# Fitting a minibinder to a bacterial oxidoreductase

How can a small helical protein hold on to a surface of aromatic rings, short hydrophobic side chains and scattered polar groups? It must cover the nonpolar parts without crowding them or stranding a charge away from water. Here that surface belongs to a bacterial NAD(P)-dependent oxidoreductase.

Target sequence: MSKKIGFVGLGTMGFPMAVNLKKAGFEVIGYDAFKGAYTKAEAAGIRMVATLKEVAELADEAIISMVRDHAQNVGLIFGEGGLLTDHPKGKTIIVMSTLDPETMNELGKKVEEESDLRLISAAVSGGASGAQAGTLSIMTSGPEEIVKSCRPYFDAMGSNIFFYGEQPGNSQVAKLVSFRPET

Starting binder, 63 residues: MDPFYRFLIKFIKEQGIEIPSEETIKKLVEIAKKNFKNEESLRKMSKSSLKTFIKVVLQILNQ

A model of the two together, with the target as the first chain:
């Protein structure tokens, strides 16, 4: 029986990332606020669900968020009908979108204080082509044992996976420094 | 002397990176050990990737 991983946000980056998880043998439980994403995702073998509470219920250990910004992350986690609706426990939210480092730290603190979930940050680099090829650079941070437990998901999506310590914002610092212009 | 420490100091000098304090280098070594199984793993990285890794860690430690 395949391990089930939640995946919220199946846009330009998220869709190929989810496909690579599927190819690696995971059952992907997908959700997108944009209903137009569903036909393509289902044709690729992603199990699309209608609600975020279904994502949280069906995911075995982890839920990847690849949405655009902080407001969308807050909404999908804490909003009405969000991931916390049925008070899920013992699962990890993996935020893979790019946020300001201090904002990511605040989000991690809010999840820790207001839920029974964990949060880690895993910002990515490599664009849509790297996402499709499964060759993303993945810059991770959060509680070390949790980040280690998520390694198989990262291996499915990327070729260069790094751990930058306990603070979720460290992943976002790594993203900023890695793509800073020289001079 | 720790093989990670020796290798990283030599690499920092070779790349022209400002040599950090001994305390900072020890913390860099701690982080490197969480990313690389042994010194051989560091040697196998491309120079540009290793330089980027070191710069990231030094930026984090300055915060």
């Amino acid at each position: 029986m395949s391990k089930k991983i939640g995946f919220v946000g199946l846009g330009t980056m998220g869709f190929p990332m989810a496909v690579n998880l599927k190819k690696a043998g995971f059952e992907v439980i997908g959700y997108d606020a944009f209903k137009g994403a569903y036909t393509k995702a289902e044709a690729a073998g992603i199990r699309m669900v209608a609600t975020l509470k279904e994502v949280a219920e069906l995911a075995d250990e982890a839920i990847i968020s690849m949405v655009r910004d902080h407001a969308q992350n807050v909404g999908l986690i804490f909003g009405e009908g969000g991931l916390l609706t049925d008070h899920p426990k013992g699962k990890t939210i993996i935020v893979m979108s790019t946020l300001d480092p201090e904002t990511m730290n605040e989000l991690g603190k809010k999840v820790e204080e207001e839920s029974d979930l964990r949060l880690i940050s895993a910002a990515v680099s490599g664009g849509a082509s790297g996402a499709q090829a499964g060759t993303l650079s993945i810059m991770t941070s959060g509680p070390e044992e949790i980040v280690k437990s998520c390694r198989p998901y990262f291996d499915a999506m990327g070729s260069n996976i790094f751990f930058y310590g306990e603070q979720p914002g460290n992943s976002q610092v790594a993203k900023l420094v890695s793509f800073r212009p020289e001079t | 002397m720790d093989p990670f420490y020796r290798f990283l100091i030599k690499f920092i000098k070779e790349q022209g990176i400002e040599i950090p304090s001994e305390e900072t280098i020890k913390k860099l070594v701690e982080i490197a050990k969480k990313n690389f199984k042994n010194e051989e793993s560091l040697r196998k990285m491309s120079k540009s990737s290793l330089k980027t890794f070191i710069k990231v860690v030094l930026q984090i430690l300055n915060q």

The site includes the target's strand residues Phe162 and Phe163, loop residues Tyr164 and Val177, and helical residues Glu144, Asn170, Val173 and Ala174. The binder meets it mainly with helices 2 and 4.

All structures and binding outcomes here are computed predictions, with no affinity measurements behind them. Each trial makes replacements in the incumbent, the best binder so far, and is compared with it.

## Trial 1: I60Q

The binder's Ile60, in helix 4, rests against the target's Tyr164, Asn170 and Val173. What does glutamine do here?

Prediction: Computed binding goes down, and the model cannot place the binder reliably. A polar amide probably suits this largely nonpolar spot less well than isoleucine.

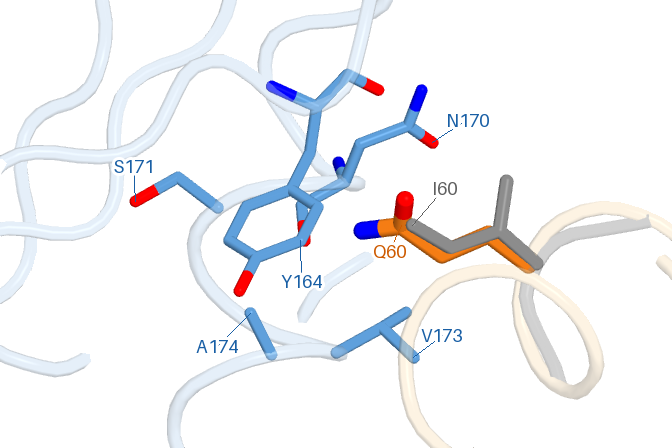
I60Q overlaid on the earlier pose near Tyr164, Asn170 and Val173, with the old side chain gray, the new one orange and target residues blue. Throughout, dashed lines are the polar contacts of just the one model drawn; the text counts only contacts that most of the models share.

## Trial 2: I31L and S49T

Ile31 in binder helix 2 only grazes the target's Phe163, and Ser49 in helix 4 has no consistent partner. How do leucine and threonine compare?

Prediction: Computed binding goes up, and both replacements enter the incumbent. Leu31 lies against the target's Phe163 and Tyr164, while Thr49 and the binder's unchanged Phe36 now reach its Phe162. Better coverage of these rings is the likely reason, though neither replacement can be credited alone.

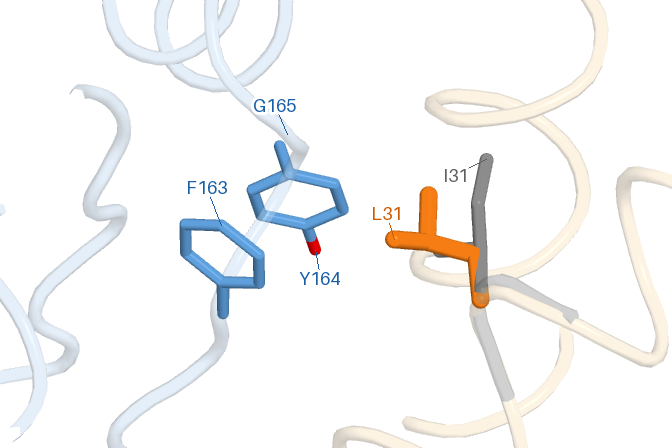
I31L beside the target's Phe163, Tyr164 and Gly165.

## Trial 3: T52L and F53L

In binder helix 4, Thr52 touches the target's Ser178, and Phe53 meets its Phe162 and Tyr164. What if both become leucine?

Prediction: Computed binding goes down sharply, leaving no trustworthy pose. Losing a ring that bridges aromatic neighbours is a plausible cause, but Leu52 may contribute.

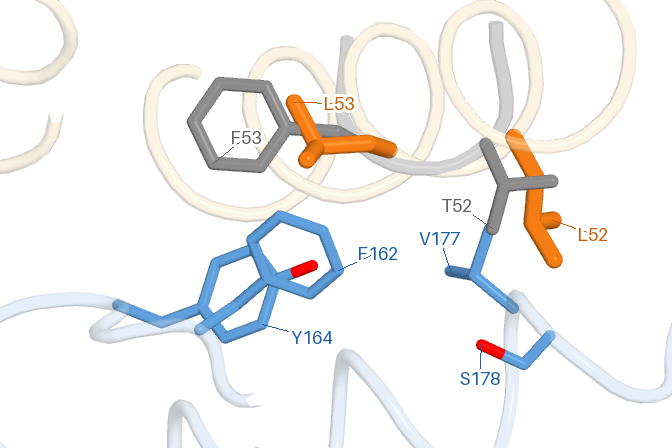
F53L and T52L overlaid on the earlier pose near the target's Phe162, Tyr164 and Ser178.

## Trial 4: L31R

The binder's Leu31 covers the target's Phe163 and Tyr164. How does arginine fare there?

Prediction: Computed binding goes down a long way, and the placement becomes uncertain. A long, charged side chain is probably a poor substitute for compact hydrocarbon against these rings.

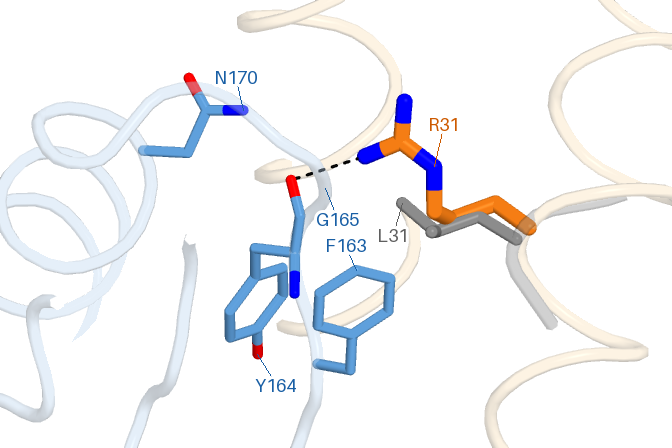
L31R near the target's Phe163, Tyr164 and Asn170.

## Trial 5: L31I and I60M

Binder residue Leu31 adjoins the target's Phe163 and Tyr164, and Ile60 adjoins Tyr164, Asn170 and Val173. What follows from isoleucine at 31 and methionine at 60?

Prediction: Computed binding goes down, with no dependable pose. Both replacements stay hydrophobic, suggesting that shape matters too, although their effects cannot be separated.

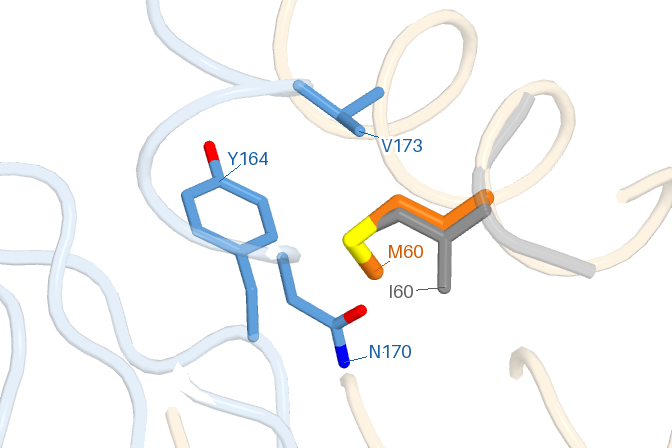
I60M beside the target's Tyr164, Asn170 and Val173.

## Trial 6: F53Y and K55R

The binder's Phe53 spans the target's Phe162 and Tyr164, while Lys55, also in helix 4, brushes Val177 and Thr183. What do tyrosine and arginine bring?

Prediction: Computed binding goes down. Tyr53 keeps the same aromatic partners, and Arg55 forms a salt bridge with the target's Glu182, so the contacts do not explain the loss. Burying the added hydroxyl may carry a cost.

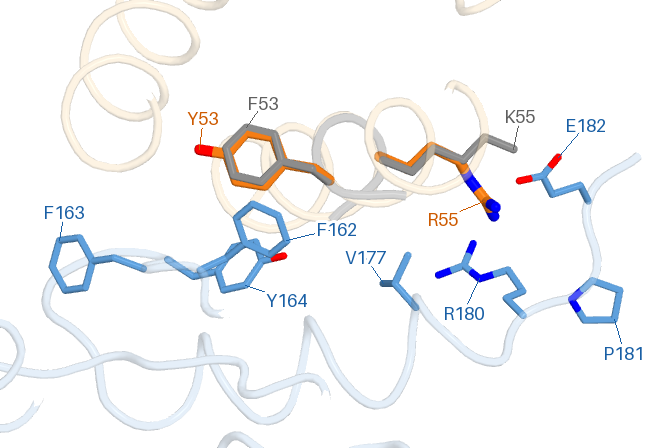
F53Y and K55R among the target's Phe162, Tyr164, Val177 and Glu182.

## Trial 7: Q59K

Gln59 in binder helix 4 leans on the target's Val173 and Val177. What happens with lysine?

Prediction: Computed binding goes up, and Lys59 joins the incumbent. It touches the same valines, so the contacts leave the gain unexplained. Its methylene chain may cover them better while its charge stays in water.

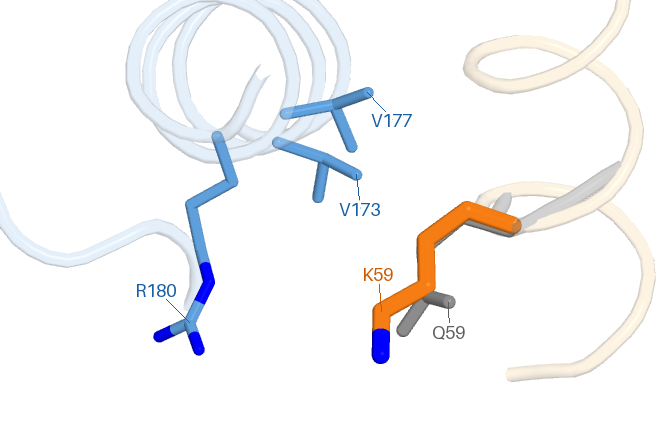
Q59K near the target's Val173, Val177 and Arg180.

## Trial 8: V56F and I60Q

In binder helix 4, Val56 sits against the target's Tyr164, Ala174 and Val177, and Ile60 against Tyr164, Asn170 and Val173. How does phenylalanine at 56 combine with glutamine at 60?

Prediction: Computed binding goes down steeply, and no reliable pose emerges. Gln60 is already unfavorable alone in trial 1, so the ring's share is unclear from this pair.

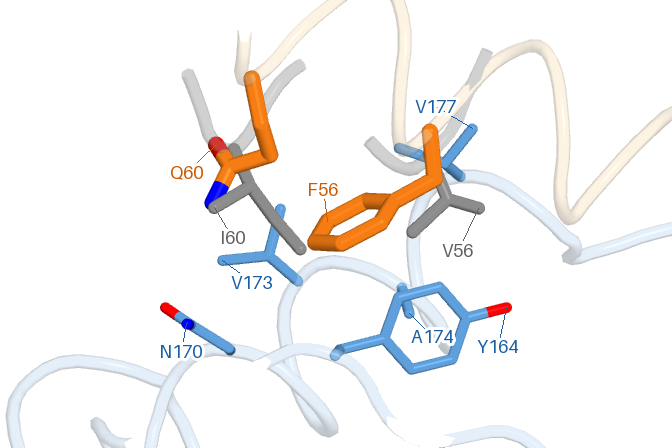
V56F and I60Q near the target's Tyr164, Asn170, Val173, Ala174 and Val177.

## Trial 9: V56F

With Ile60 retained, what does phenylalanine do in place of the binder's Val56, amid the target's Tyr164, Ala174 and Val177?

Prediction: Again computed binding goes down heavily, without a credible pose. This replacement is enough by itself, probably because a broad, rigid ring does not fit the space.

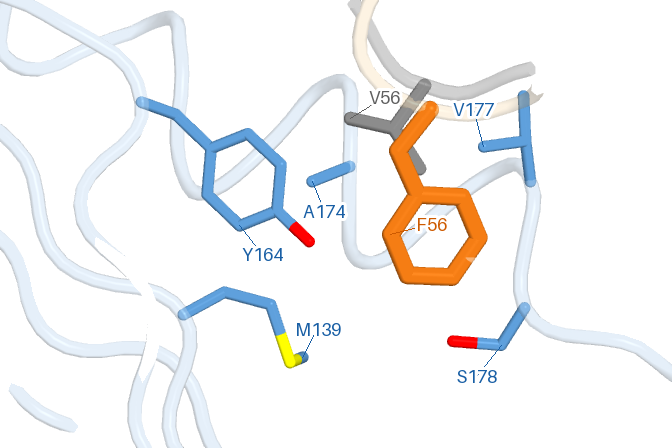
V56F among the target's Met139, Tyr164, Ala174 and Val177.

## Trial 10: N35H

Asn35 in binder helix 2 contacts the target's Phe162 and Phe163 and hydrogen-bonds to the Phe163 backbone. What changes with histidine?

Prediction: Computed binding goes down greatly, and the binder's position is unresolved. Histidine can form hydrogen bonds, but its ring probably cannot reproduce the small amide's geometry against the strand.

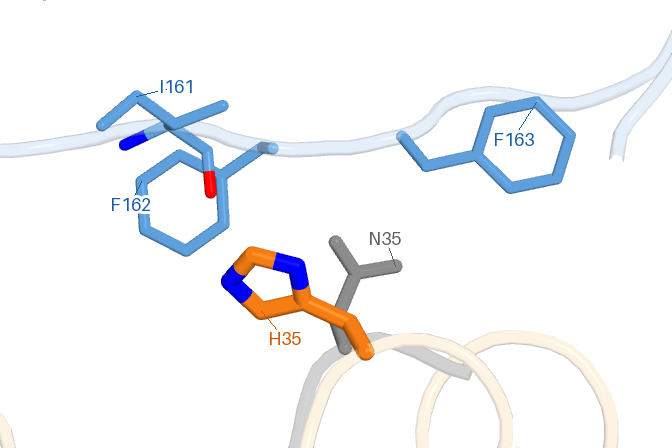
N35H overlaid on the earlier pose beside the target's Ile161, Phe162 and Phe163.

## Trial 11: L31K and K55A

The binder's Leu31 lies on the target's Phe163 and Tyr164, while Lys55 skims Val177 and Glu182. What comes of lysine at 31 and alanine at 55?

Prediction: Computed binding goes down by a wide margin. Lys31 only grazes the target's Tyr164 and Gly165, Ala55 skims Val177, and the binder's Phe36 loses Phe162. Uncovering the aromatic patch likely matters, though Ala55 may share the blame.

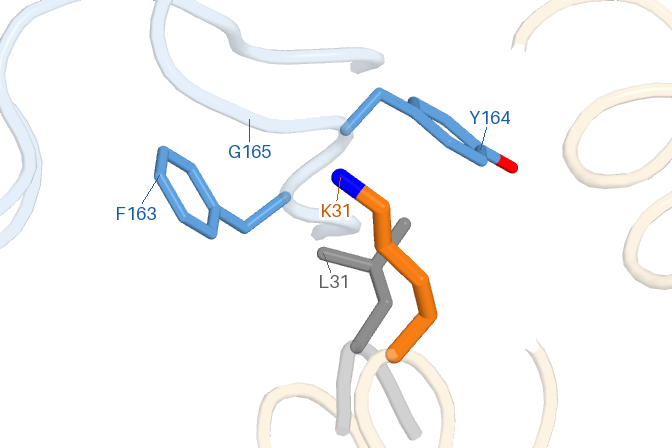
L31K beside the target's Phe163, Tyr164 and Gly165.

## Trial 12: I60Y

The binder's Ile60 nestles among the target's Tyr164, Asn170 and Val173. How does tyrosine compare?

Prediction: Computed binding goes down markedly, with no convincing placement. Together with the glutamine and methionine variants, this suggests a preference for a compact, branched hydrophobe.

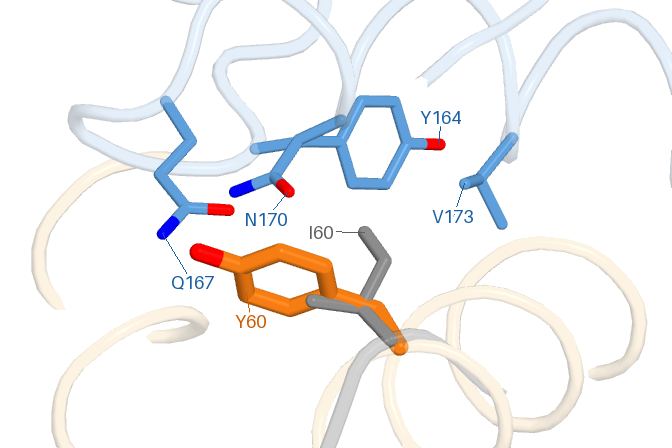
I60Y overlaid on the earlier pose near the target's Tyr164, Gln167, Asn170 and Val173.

## Trial 13: L31H

What if histidine replaces the binder's Leu31 against the target's Phe163 and Tyr164?

Prediction: Computed binding goes down. His31 loses Phe163 and makes only glancing contact with Tyr164 and Gly165. A flat, polar ring apparently covers this patch less well than leucine.

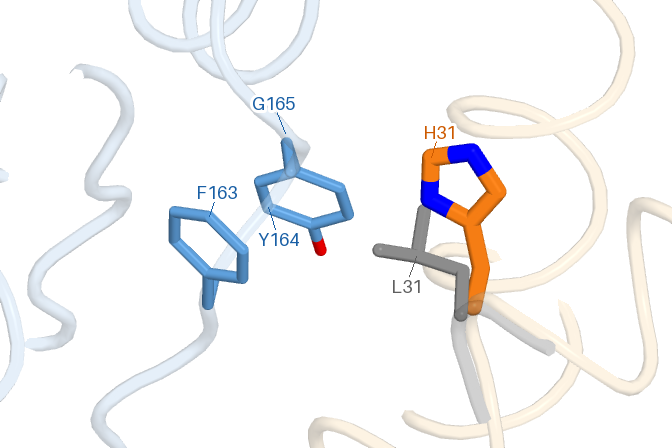
L31H beside the target's Phe163, Tyr164 and Gly165.

## Trial 14: F36W and V56K

Phe36, in a binder loop, touches the target's Phe162, and Val56 meets Tyr164, Ala174 and Val177. What is the effect of tryptophan at 36 and lysine at 56?

Prediction: Computed binding goes up substantially, and the incumbent takes both replacements. Each keeps its predecessor's partners, so the contacts alone do not explain the gain. Tryptophan may cover Phe162 more broadly, and slender lysine may bend through a space that excludes phenylalanine, but neither is tested alone.

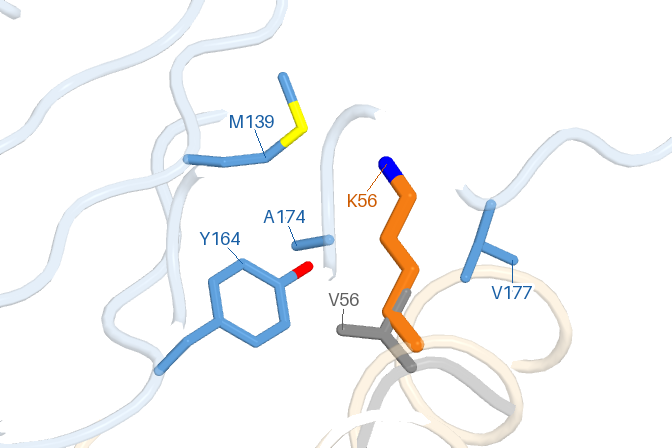
V56K among the target's Met139, Tyr164, Ala174 and Val177.

## Trial 15: F53I and K56L

The binder's Phe53 adjoins the target's Phe162 and Tyr164, and Lys56 runs past Tyr164, Ala174 and Val177. How do isoleucine at 53 and leucine at 56 perform?

Prediction: Computed binding goes down drastically, and the pose is uncertain. Losing the ring, losing lysine's reach, or both could be responsible.

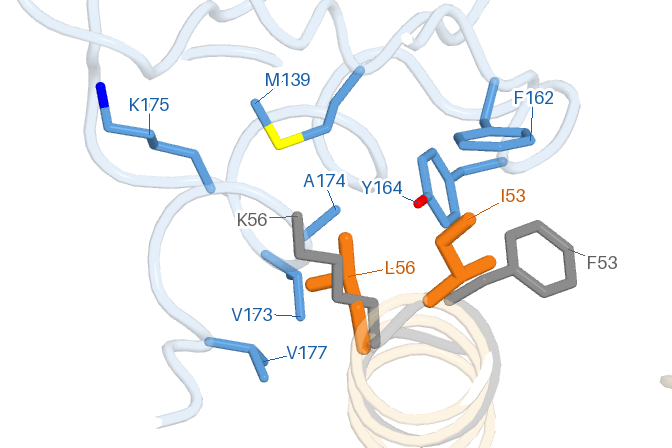
K56L and F53I overlaid on the earlier pose near the target's Phe162, Tyr164, Ala174 and Val177.

## Trial 16: K34E and F53L

Lys34 in binder helix 2 touches the target's Phe163 and forms a salt bridge with Glu144, while Phe53 meets Phe162 and Tyr164. What do glutamate at 34 and leucine at 53 yield?

Prediction: Computed binding goes down severely, with no settled placement. Glu34 would face a like charge, and position 53 again loses its ring. Either could account for the result.

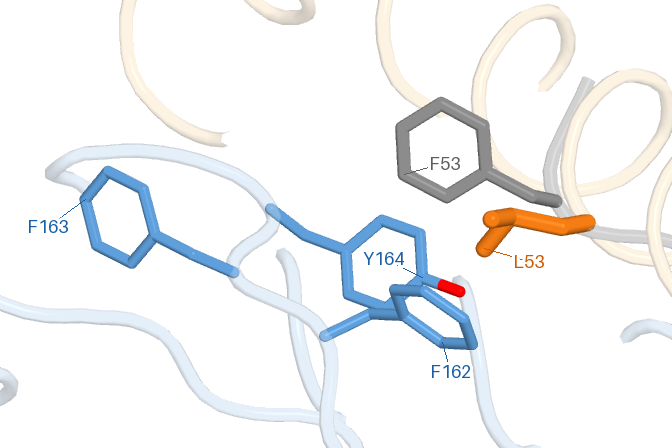
F53L overlaid on the earlier pose beside the target's Phe162, Phe163 and Tyr164.

## Trial 17: T52W and I60Y

The binder's Thr52 now just brushes the target's Phe179, while Ile60 contacts Tyr164, Asn170 and Val173. What happens with tryptophan at 52 and tyrosine at 60?

Prediction: Computed binding goes down a great deal, and the model finds no reliable pose. Tyr60 alone causes a large loss in trial 12, so little can be inferred about Trp52.

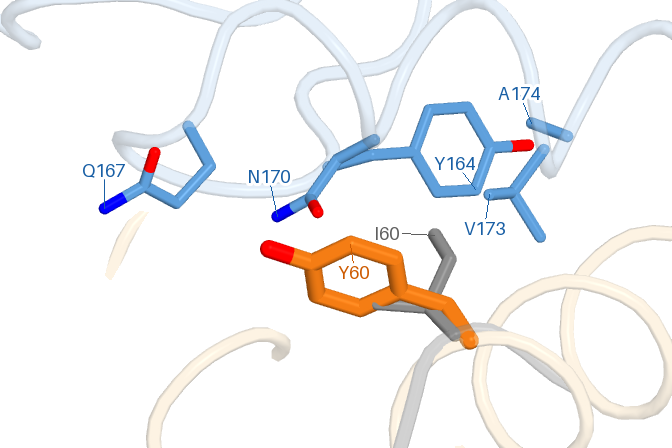
I60Y overlaid on the earlier pose near the target's Tyr164, Asn170, Val173 and Ala174.

## What this target wants

The best design comes from trial 14 and carries I31L, F36W, S49T, V56K and Q59K. Its computed binding is far above the starting binder's, and its interface is modelled with confidence.

Final binder: MDPFYRFLIKFIKEQGIEIPSEETIKKLVELAKKNWKNEESLRKMSKSTLKTFIKKVLKILNQ

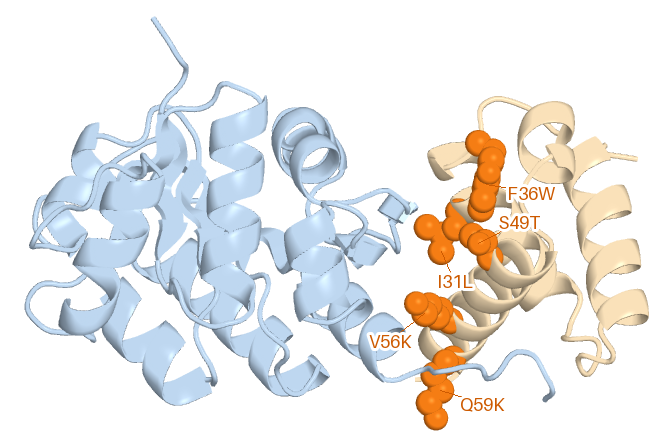
The final complex, with the target pale blue, the binder pale orange and side chains that differ from the start as orange spheres.

The predictions favor close coverage of the target's Phe162, Phe163 and Tyr164. The binder supplies it with leucine at 31, aromatic rings at 36 and 53, threonine at 49 and valine at 57. Alongside, its Asn35 hydrogen-bonds to the target's strand and its Lys34 pairs with Glu144. Around the target's Val173, Ala174 and Val177, the predictions favor compact isoleucine at binder position 60 and flexible lysines at 59 and 56, the latter supported only together with Trp36.

They disfavor charged or polar residues at binder position 31, histidine at 35, phenylalanine at 56, and glutamine or tyrosine at 60. Phe53 also seems worth keeping: every variant that replaces it has lower computed binding, though each carries a second change.